# Mutational Trials of a Nanobody Against a Pentapeptide Repeat-Containing Protein

The target was a pentapeptide repeat-containing protein from Bacteroidota; the sequence used may be one domain of it.

Target sequence: MERIFIEDQDFDSRNMADFKWGYITYDHCAFTDCDLSNTDLSSIHFMDCRFTACNISNAKLQKTAFRNVYFKDCKMMGLLFDDCDDFLFEAGFEGCVLNFSSFARRKMKNTRFDNCTLSEVNFTLADLTSAIFEKCDLTGARFENTSLEKADFRTAYNYSINPEANKLKKAKFSLEGLPGLLEKYGIVIEI

Starting nanobody, numbered sequentially along the chain: QVQLQESGGGLVQAGGSLRLSCAASGNDFSLNNLGWYRQAPGKERELVAGITNGGIKYYADSVKGRFTISRDNAKNTVYLQMNSLKPEDTAVYYCAVLRSPGAQGPSDVAYWGQGTQVTVSS

In silico complex, binder last:
Amino acid sequence: MERIFIEDQDFDSRNMADFKWGYITYDHCAFTDCDLSNTDLSSIHFMDCRFTACNISNAKLQKTAFRNVYFKDCKMMGLLFDDCDDFLFEAGFEGCVLNFSSFARRKMKNTRFDNCTLSEVNFTLADLTSAIFEKCDLTGARFENTSLEKADFRTAYNYSINPEANKLKKAKFSLEGLPGLLEKYGIVIEI
Amino acid sequence: QVQLQESGGGLVQAGGSLRLSCAASGNDFSLNNLGWYRQAPGKERELVAGITNGGIKYYADSVKGRFTISRDNAKNTVYLQMNSLKPEDTAVYYCAVLRSPGAQGPSDVAYWGQGTQVTVSS
Repeated sequence: MERIFIEDQDFDSRNMADFKWGYITYDHCAFTDCDLSNTDLSSIHFMDCRFTACNISNAKLQKTAFRNVYFKDCKMMGLLFDDCDDFLFEAGFEGCVLNFSSFARRKMKNTRFDNCTLSEVNFTLADLTSAIFEKCDLTGARFENTSLEKADFRTAYNYSINPEANKLKKAKFSLEGLPGLLEKYGIVIEI
Repeated sequence: QVQLQESGGGLVQAGGSLRLSCAASGNDFSLNNLGWYRQAPGKERELVAGITNGGIKYYADSVKGRFTISRDNAKNTVYLQMNSLKPEDTAVYYCAVLRSPGAQGPSDVAYWGQGTQVTVSS
């Protein structure tokens, strides 16, 4: 089946019913207030797209491509970005709820998370070199064998990152957040 | 029931243009999702372009940027503007009423037109 192509289209709840099957490429499309929860987005390519106030929770992302995609104010719980197509993967996130999602093994240098809830997110083996976690809640987020070189955690909170299991060279932390690097040692820190 | 009649096919040199038209009989044309399919010799019918009743247009990758689908609900007519034609565009072109918006395969077609031949010479 030949891949079909949709360009420069704005979608909302009134027109967003019909293109969830087959090989579809959305190019320069905007999705606003769309309910894509539990949707099979497998093999769909999103290029230069924006999602605003959408619910994408528990969608299937097998070989889904995200190439220069921006998510704002989206519910994105339980997403397995591990399953996404690797080619030119690039996404930014603002005001999103990503709880229980996974970015395991994902190459994500320079990725920006701004004011996101990232509870229980799996970053195991991800490359987050120079990533920015601006005002993000990282409660229960997993960092294991993760490259966090030059990553910026200065306004992030509730993280637990084992320095012996991750690459932290030149990573930035606030003084208030430093206890999150020491939880594995069971020490008491008084501020 | 809907009856569909294509026109505008013919012979054209590579790089040329054609405009196909498809007149539809029956009521409620504005509610229909419409498409153009083509069948080259020895191949199955394949989607070329679709247009939903809400006006969303979609295209096979092979024709993107060269072909434009449009509709005129007042005239019960759907069009296919074909520019920069190539010999591989040679086929019988069919107008179709689609069972759903965003339909792609021939099994998704509710009603077929008679077809019009397009031949692109090198």

All structures and effects reported here were computed by a structural model; they are plausible but have not been tested by experiment.

## 1. P to F at position 101

The first mutation was made in CDR3 of the starting design, the current lead at this point. P101 packed against D18, in a loop of the target.

The predicted effect of P to F at position 101 on binding was detrimental, and the lead was retained. The model did not place the F101 variant reliably against the target, so its contacts are unknown. A large aromatic ring may be hard to accommodate where the compact proline sat.

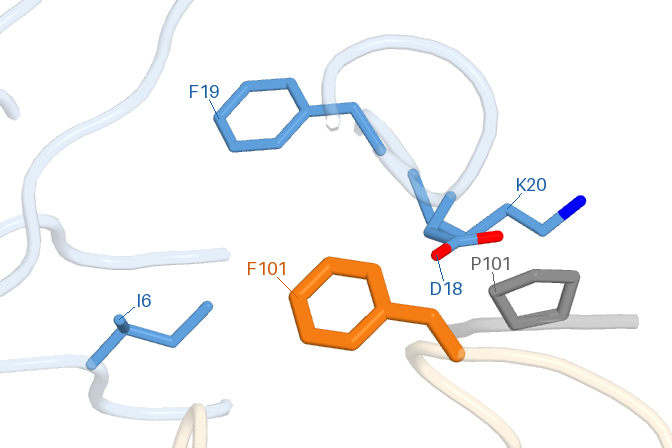
P to F at position 101, with the old side chain in gray, the new one in orange and target residues I6, D18, F19 and K20 in blue. These views use one predicted model apiece and draw its polar contacts as dashes; a bond that most other predictions lack is treated as absent in the text.

## 2. K to Y at position 57 and Y to R at position 59

Two CDR2 mutations were made together. In the lead, K57 made only slight contact with the target's I6, while Y59 shared a backbone-to-backbone hydrogen bond with F5 on a target strand.

The reading of this pair was probably a gain in affinity, by prediction, and the double mutant became the current lead. Y57 packed on the target's Q9 and formed a hydrogen bond to it through its own backbone. R59 kept the backbone pairing with F5 and added a salt bridge with E7. Nearby, L47 now packed on I4 and A60 on E2. The opposite charges of R59 and E7 probably helped, but the trial does not separate the two mutations.

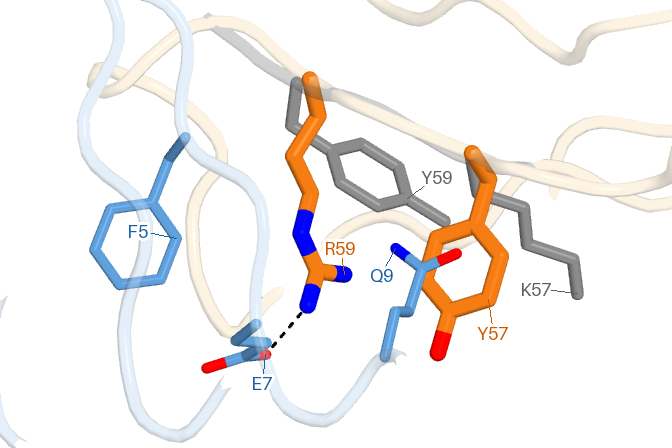
K to Y at position 57 and Y to R at position 59, shown with target residues F5, E7 and Q9.

## 3. Y to T at position 57

This trial returned to Y57, which packed on the target's Q9 and bonded to it through the binder backbone.

With Y to T at position 57, the predicted affinity of the binder for the target fell sharply, and the lead was unchanged. No dependable placement of the T57 variant was obtained, so no replacement contacts can be described. Threonine is much smaller and has no aromatic ring, which probably cost much of the packing surface over Q9.

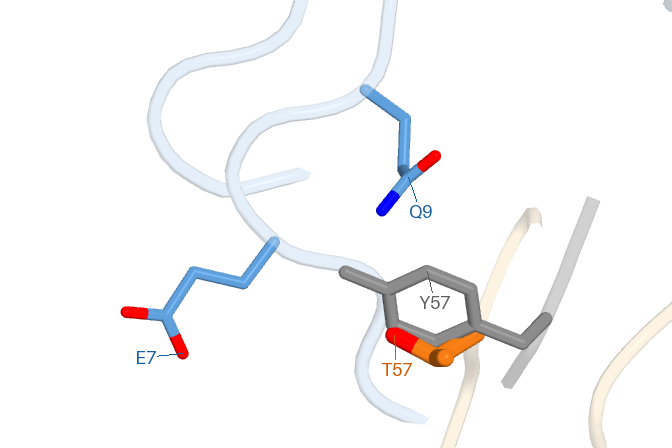
Y to T at position 57, shown with target residues E7 and Q9.

## 4. I to Y at position 56 and R to W at position 59

Both mutations fell in CDR2. I56 packed on the target's Q9, F11 and N15. R59 held its backbone hydrogen bond with F5 and its salt bridge with E7.

The double mutant was evaluated for its effect on binding to the target, and the predicted call was strongly unfavorable; neither mutation was carried forward. The model gave no trustworthy arrangement of the complex. Tryptophan cannot replace arginine's charge beside E7, and that may have contributed, but the share of each mutation cannot be told apart.

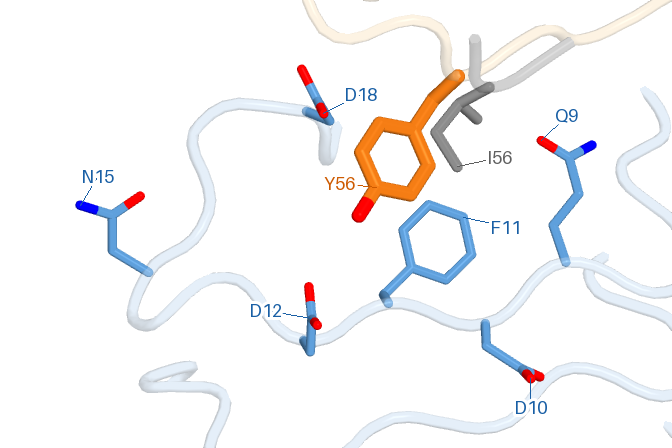
I to Y at position 56, shown with target residues Q9, D10, F11, D12, N15 and D18.

## 5. S to Q at position 100

Attention moved to CDR3, where S100 made only slight contact with the target's K20.

When S to Q at position 100 was applied, contact with the target was predicted to strengthen, and Q100 joined the current lead. Its side chain formed a hydrogen bond to the backbone of D18 and packed on K20. The likely reason is reach: glutamine is longer than serine and still polar.

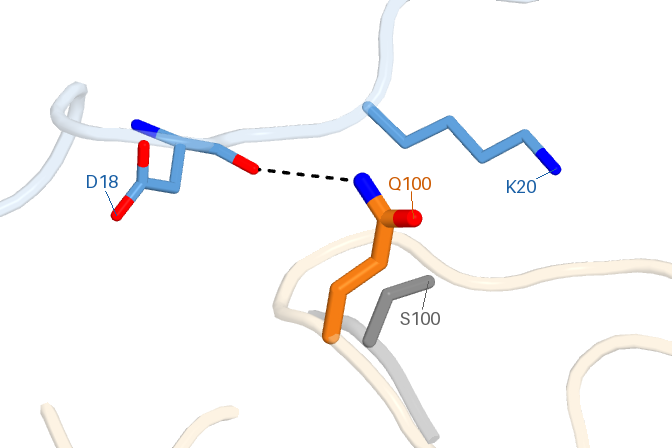
S to Q at position 100, shown with target residues D18 and K20.

## 6. I to S at position 56

I56 was now mutated alone. In the lead it packed on the target's Q9, F11, N15 and F19, a patch that includes two aromatic residues.

The predicted effect of I to S at position 56 on binding was severely detrimental, and I56 was kept. The S56 complex could not be modelled with confidence. Serine is smaller and polar, so it probably gave up the apolar contact that isoleucine made with F11 and F19.

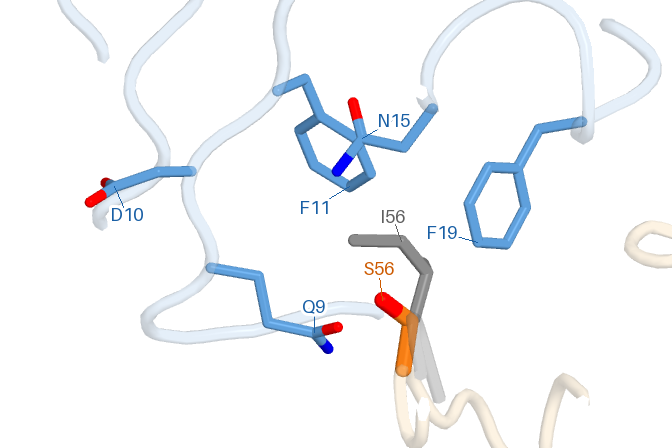
I to S at position 56, shown with target residues Q9, D10, F11, N15 and F19.

## 7. G to A at position 102

G102, in CDR3, lightly touched the target's F19 and K20.

The reading of G to A at position 102 was probably a loss in affinity, by prediction, and the lead kept its glycine. A102 did pack on F19, and Q104 gained packing on M1 and a side-chain hydrogen bond to the backbone of Y23. Against this, Q100 lost its hydrogen bond to the D18 backbone, P101 lost its backbone pairing with K20, and the binder's D108 lost a salt bridge with K20. These lost polar contacts probably outweighed the gains.

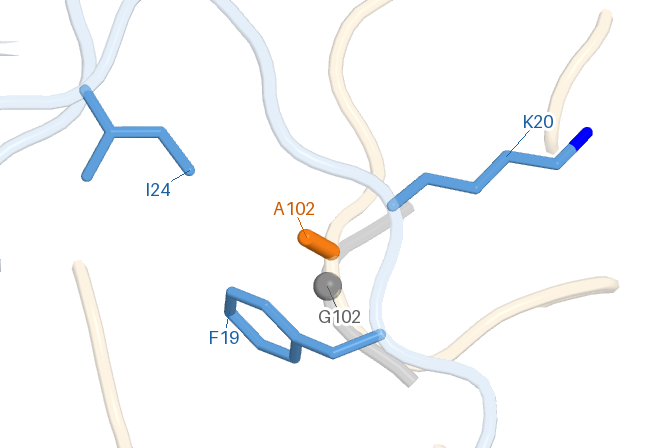
G to A at position 102, shown with target residues F19, K20 and I24.

## 8. G to N at position 54

G54, in CDR2, had no steady contact with the target.

With G to N at position 54, the predicted affinity of the binder for the target rose, and N54 was added to the current lead. The new side chain packed on N15, in a target helix. Glycine has no side chain to offer there, whereas asparagine probably suits a polar neighbor.

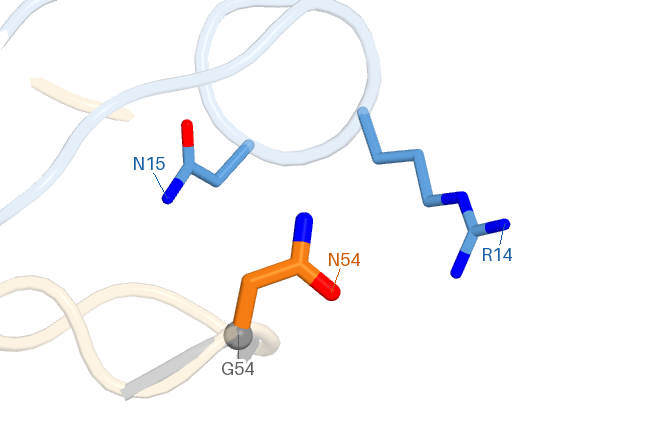
G to N at position 54, shown with target residues R14 and N15.

## 9. I to E at position 56 and Y to W at position 57

Two neighboring CDR2 residues were mutated together. I56 packed on the target's Q9, F11, N15 and F19; Y57 packed on Q9 and bonded to it through the binder backbone.

The pair was evaluated for its effect on binding to the target, and the predicted call was strongly unfavorable, so both original residues stayed. No reliable pose was available to show new contacts. A charged glutamate is a poor match for F11 and F19 and may account for part of the loss, but the effect of tryptophan at position 57 remains unresolved.

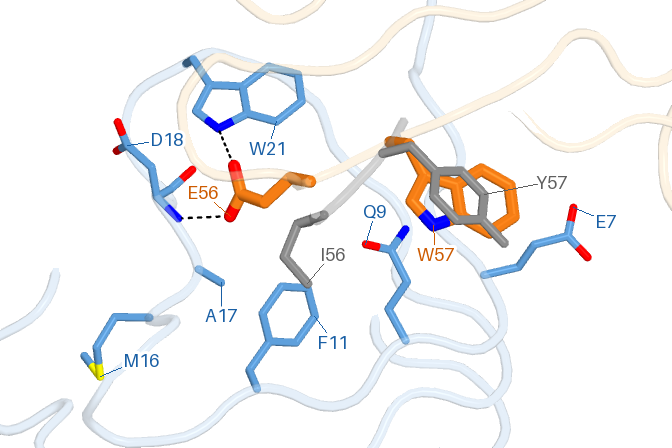
I to E at position 56 and Y to W at position 57, shown with target residues E7, Q9, F11, M16, A17, D18 and W21.

## 10. Y to T at position 58

Y58, also in CDR2, packed on I4 and I6, two apolar residues on a target strand.

When Y to T at position 58 was applied, contact with the target was predicted to weaken greatly, and Y58 was retained. T58 still packed on I4 and I6, and Q104 gained packing on G22 and a side-chain hydrogen bond to the backbone of Y23. The list of contacts therefore does not explain the drop. Threonine's smaller size probably left less surface buried against the two isoleucines.

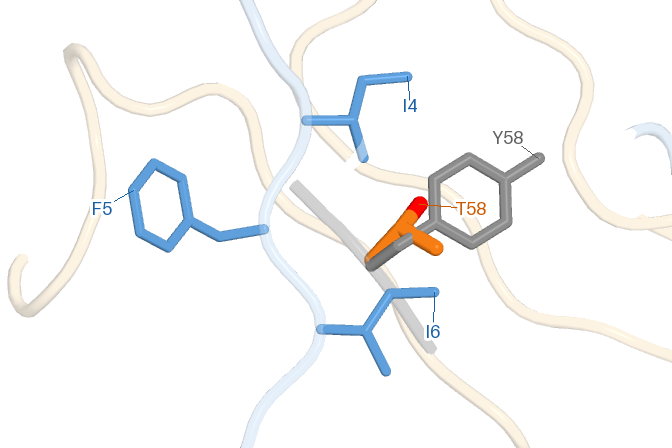
Y to T at position 58, shown with target residues I4, F5 and I6.

## 11. G to L at position 102

Position 102 was revisited with a larger apolar residue. G102 made only slight contact with the target's F19 and K20.

The predicted effect of G to L at position 102 on binding was detrimental, and the lead was unchanged. L102 itself only grazed K20 and I24. Q100 gained a hydrogen bond to K20 but lost the one to the D18 backbone, while P101 lost its packing on F19 and its backbone pairing with K20. Leucine apparently disturbed its neighbors without finding a good apolar contact of its own.

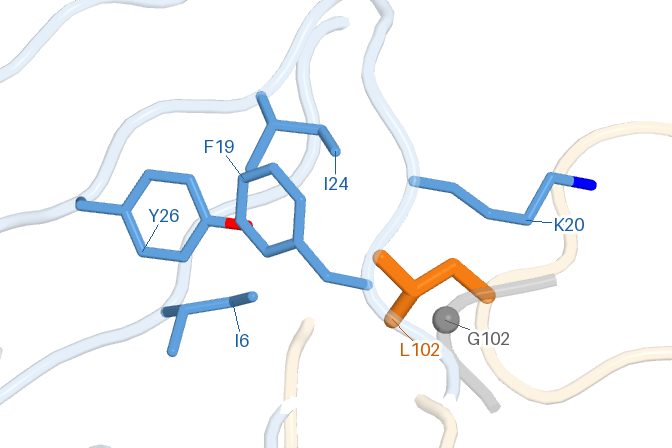
G to L at position 102, shown with target residues I6, F19, K20, I24 and Y26.

## 12. N to G at position 54 and Y to L at position 57

This trial combined two CDR2 mutations. N54 packed on the target's N15, and Y57 packed on Q9 while bonding to it through the binder backbone.

The reading of the pair was probably a large loss in affinity, by prediction, and neither mutation was kept. G54 had no steady contact with the target, and L57 only brushed I6 and Q9. Leucine is apolar but lacks tyrosine's ring, which may explain its weaker hold on Q9; the two contributions are not separated here.

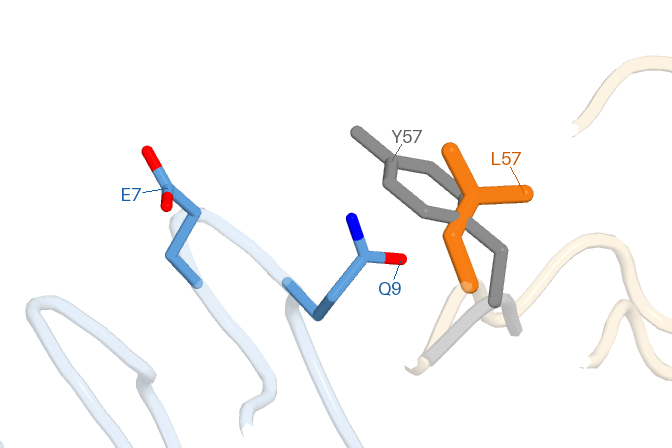
Y to L at position 57, shown with target residues E7 and Q9.

## 13. G to L at position 102 and Q to F at position 104

Leucine at position 102 was tried again, now with a second CDR3 mutation. G102 lightly touched the target's F19 and K20, and Q104 packed on I4.

With both mutations, the predicted affinity of the binder for the target rose, and the pair entered the current lead. L102 packed on I4 and F19, and F104 on I4, G22 and I24. Three hydrogen bonds were lost: S62 to E2, Q100 to the D18 backbone, and the backbone pairing of P101 with K20. The broader apolar contact probably outweighed them. Phenylalanine at position 104 was not tested alone.

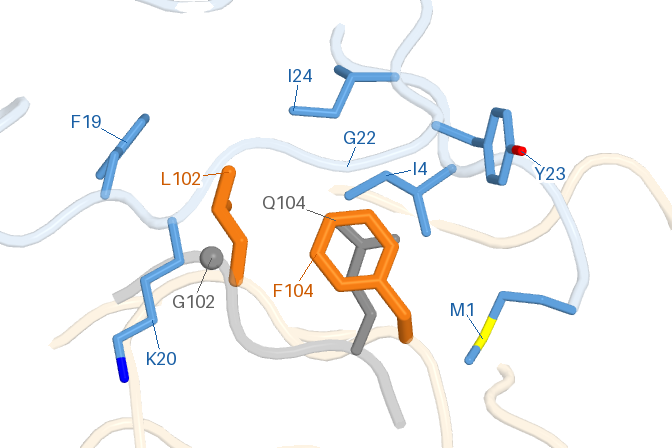
G to L at position 102 and Q to F at position 104, shown with target residues M1, I4, F19, K20, G22, Y23 and I24.

## 14. N to G at position 54

N54, which packed on N15 of the target helix, was mutated alone in the new lead.

N to G at position 54 was evaluated for its effect on binding to the target, and the predicted call was unfavorable; N54 stayed. G54 made no steady contact with the target, although S62 regained a hydrogen bond to E2. The missing side chain beside N15 is the likely cause.

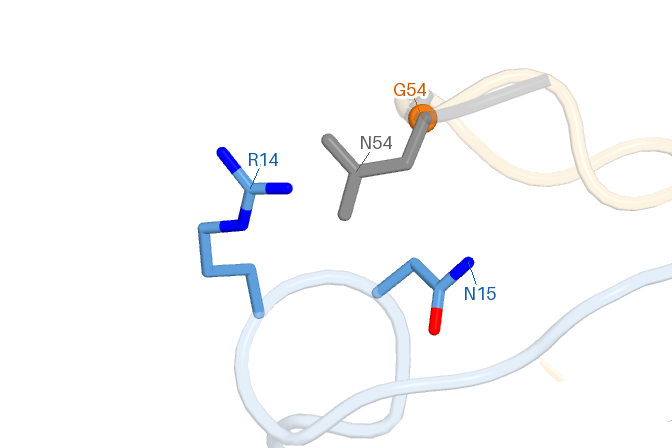
N to G at position 54, shown with target residues R14 and N15.

## 15. R to H at position 59

In the lead, R59 shared a backbone-to-backbone hydrogen bond with the target's F5.

When R to H at position 59 was applied, contact with the target was predicted to weaken, and R59 was kept. H59 preserved the backbone bond and also packed on F5, and S62 gained a hydrogen bond to E2, but N54 lost its packing on N15. These changes do not clearly explain the result. Histidine's weaker positive charge near E7 may have mattered.

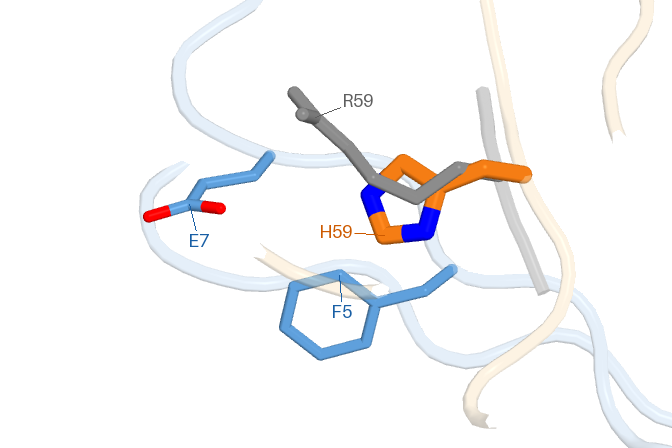
R to H at position 59, shown with target residues F5 and E7.

## Final design

The best design overall was the lead from trial 13, carrying Y57, R59, Q100, N54, L102 and F104. It was predicted to bind far better than the starting nanobody.

Final sequence: QVQLQESGGGLVQAGGSLRLSCAASGNDFSLNNLGWYRQAPGKERELVAGITNNGIYYRADSVKGRFTISRDNAKNTVYLQMNSLKPEDTAVYYCAVLRQPLAFGPSDVAYWGQGTQVTVSS

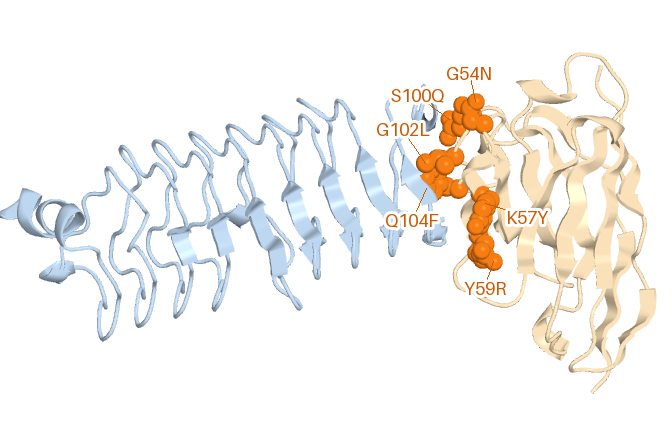
The whole final complex, with the target in pale blue, the binder in pale orange and the side chains that differ from the start as orange spheres.

## What this target wants from a binder

The predictions favor a CDR2 that lies along the target's first strand and reaches its helix. Position 56 needs an apolar side chain, isoleucine, facing F11 and N15; serine was far worse alone, as were tyrosine and glutamate in pairs. Positions 57 and 58 favor tyrosine, over Q9 and over I4 and I6 respectively. Threonine failed badly in the predictions at both. Position 59 favors arginine over histidine, though the reason is uncertain. Position 54 favors asparagine beside N15, as mutations in both directions agreed.

In CDR3, position 100 favors a long polar side chain, glutamine, near D18 and K20, and position 101 favors the compact proline over phenylalanine. Positions 102 and 104 are best treated together: leucine with phenylalanine was favored against I4, F19 and I24, whereas alanine or leucine at 102 beside Q104 was not.

The main things to avoid are polar or charged residues at position 56, small residues at 57 and 58, and filling position 102 without a suitable partner at 104.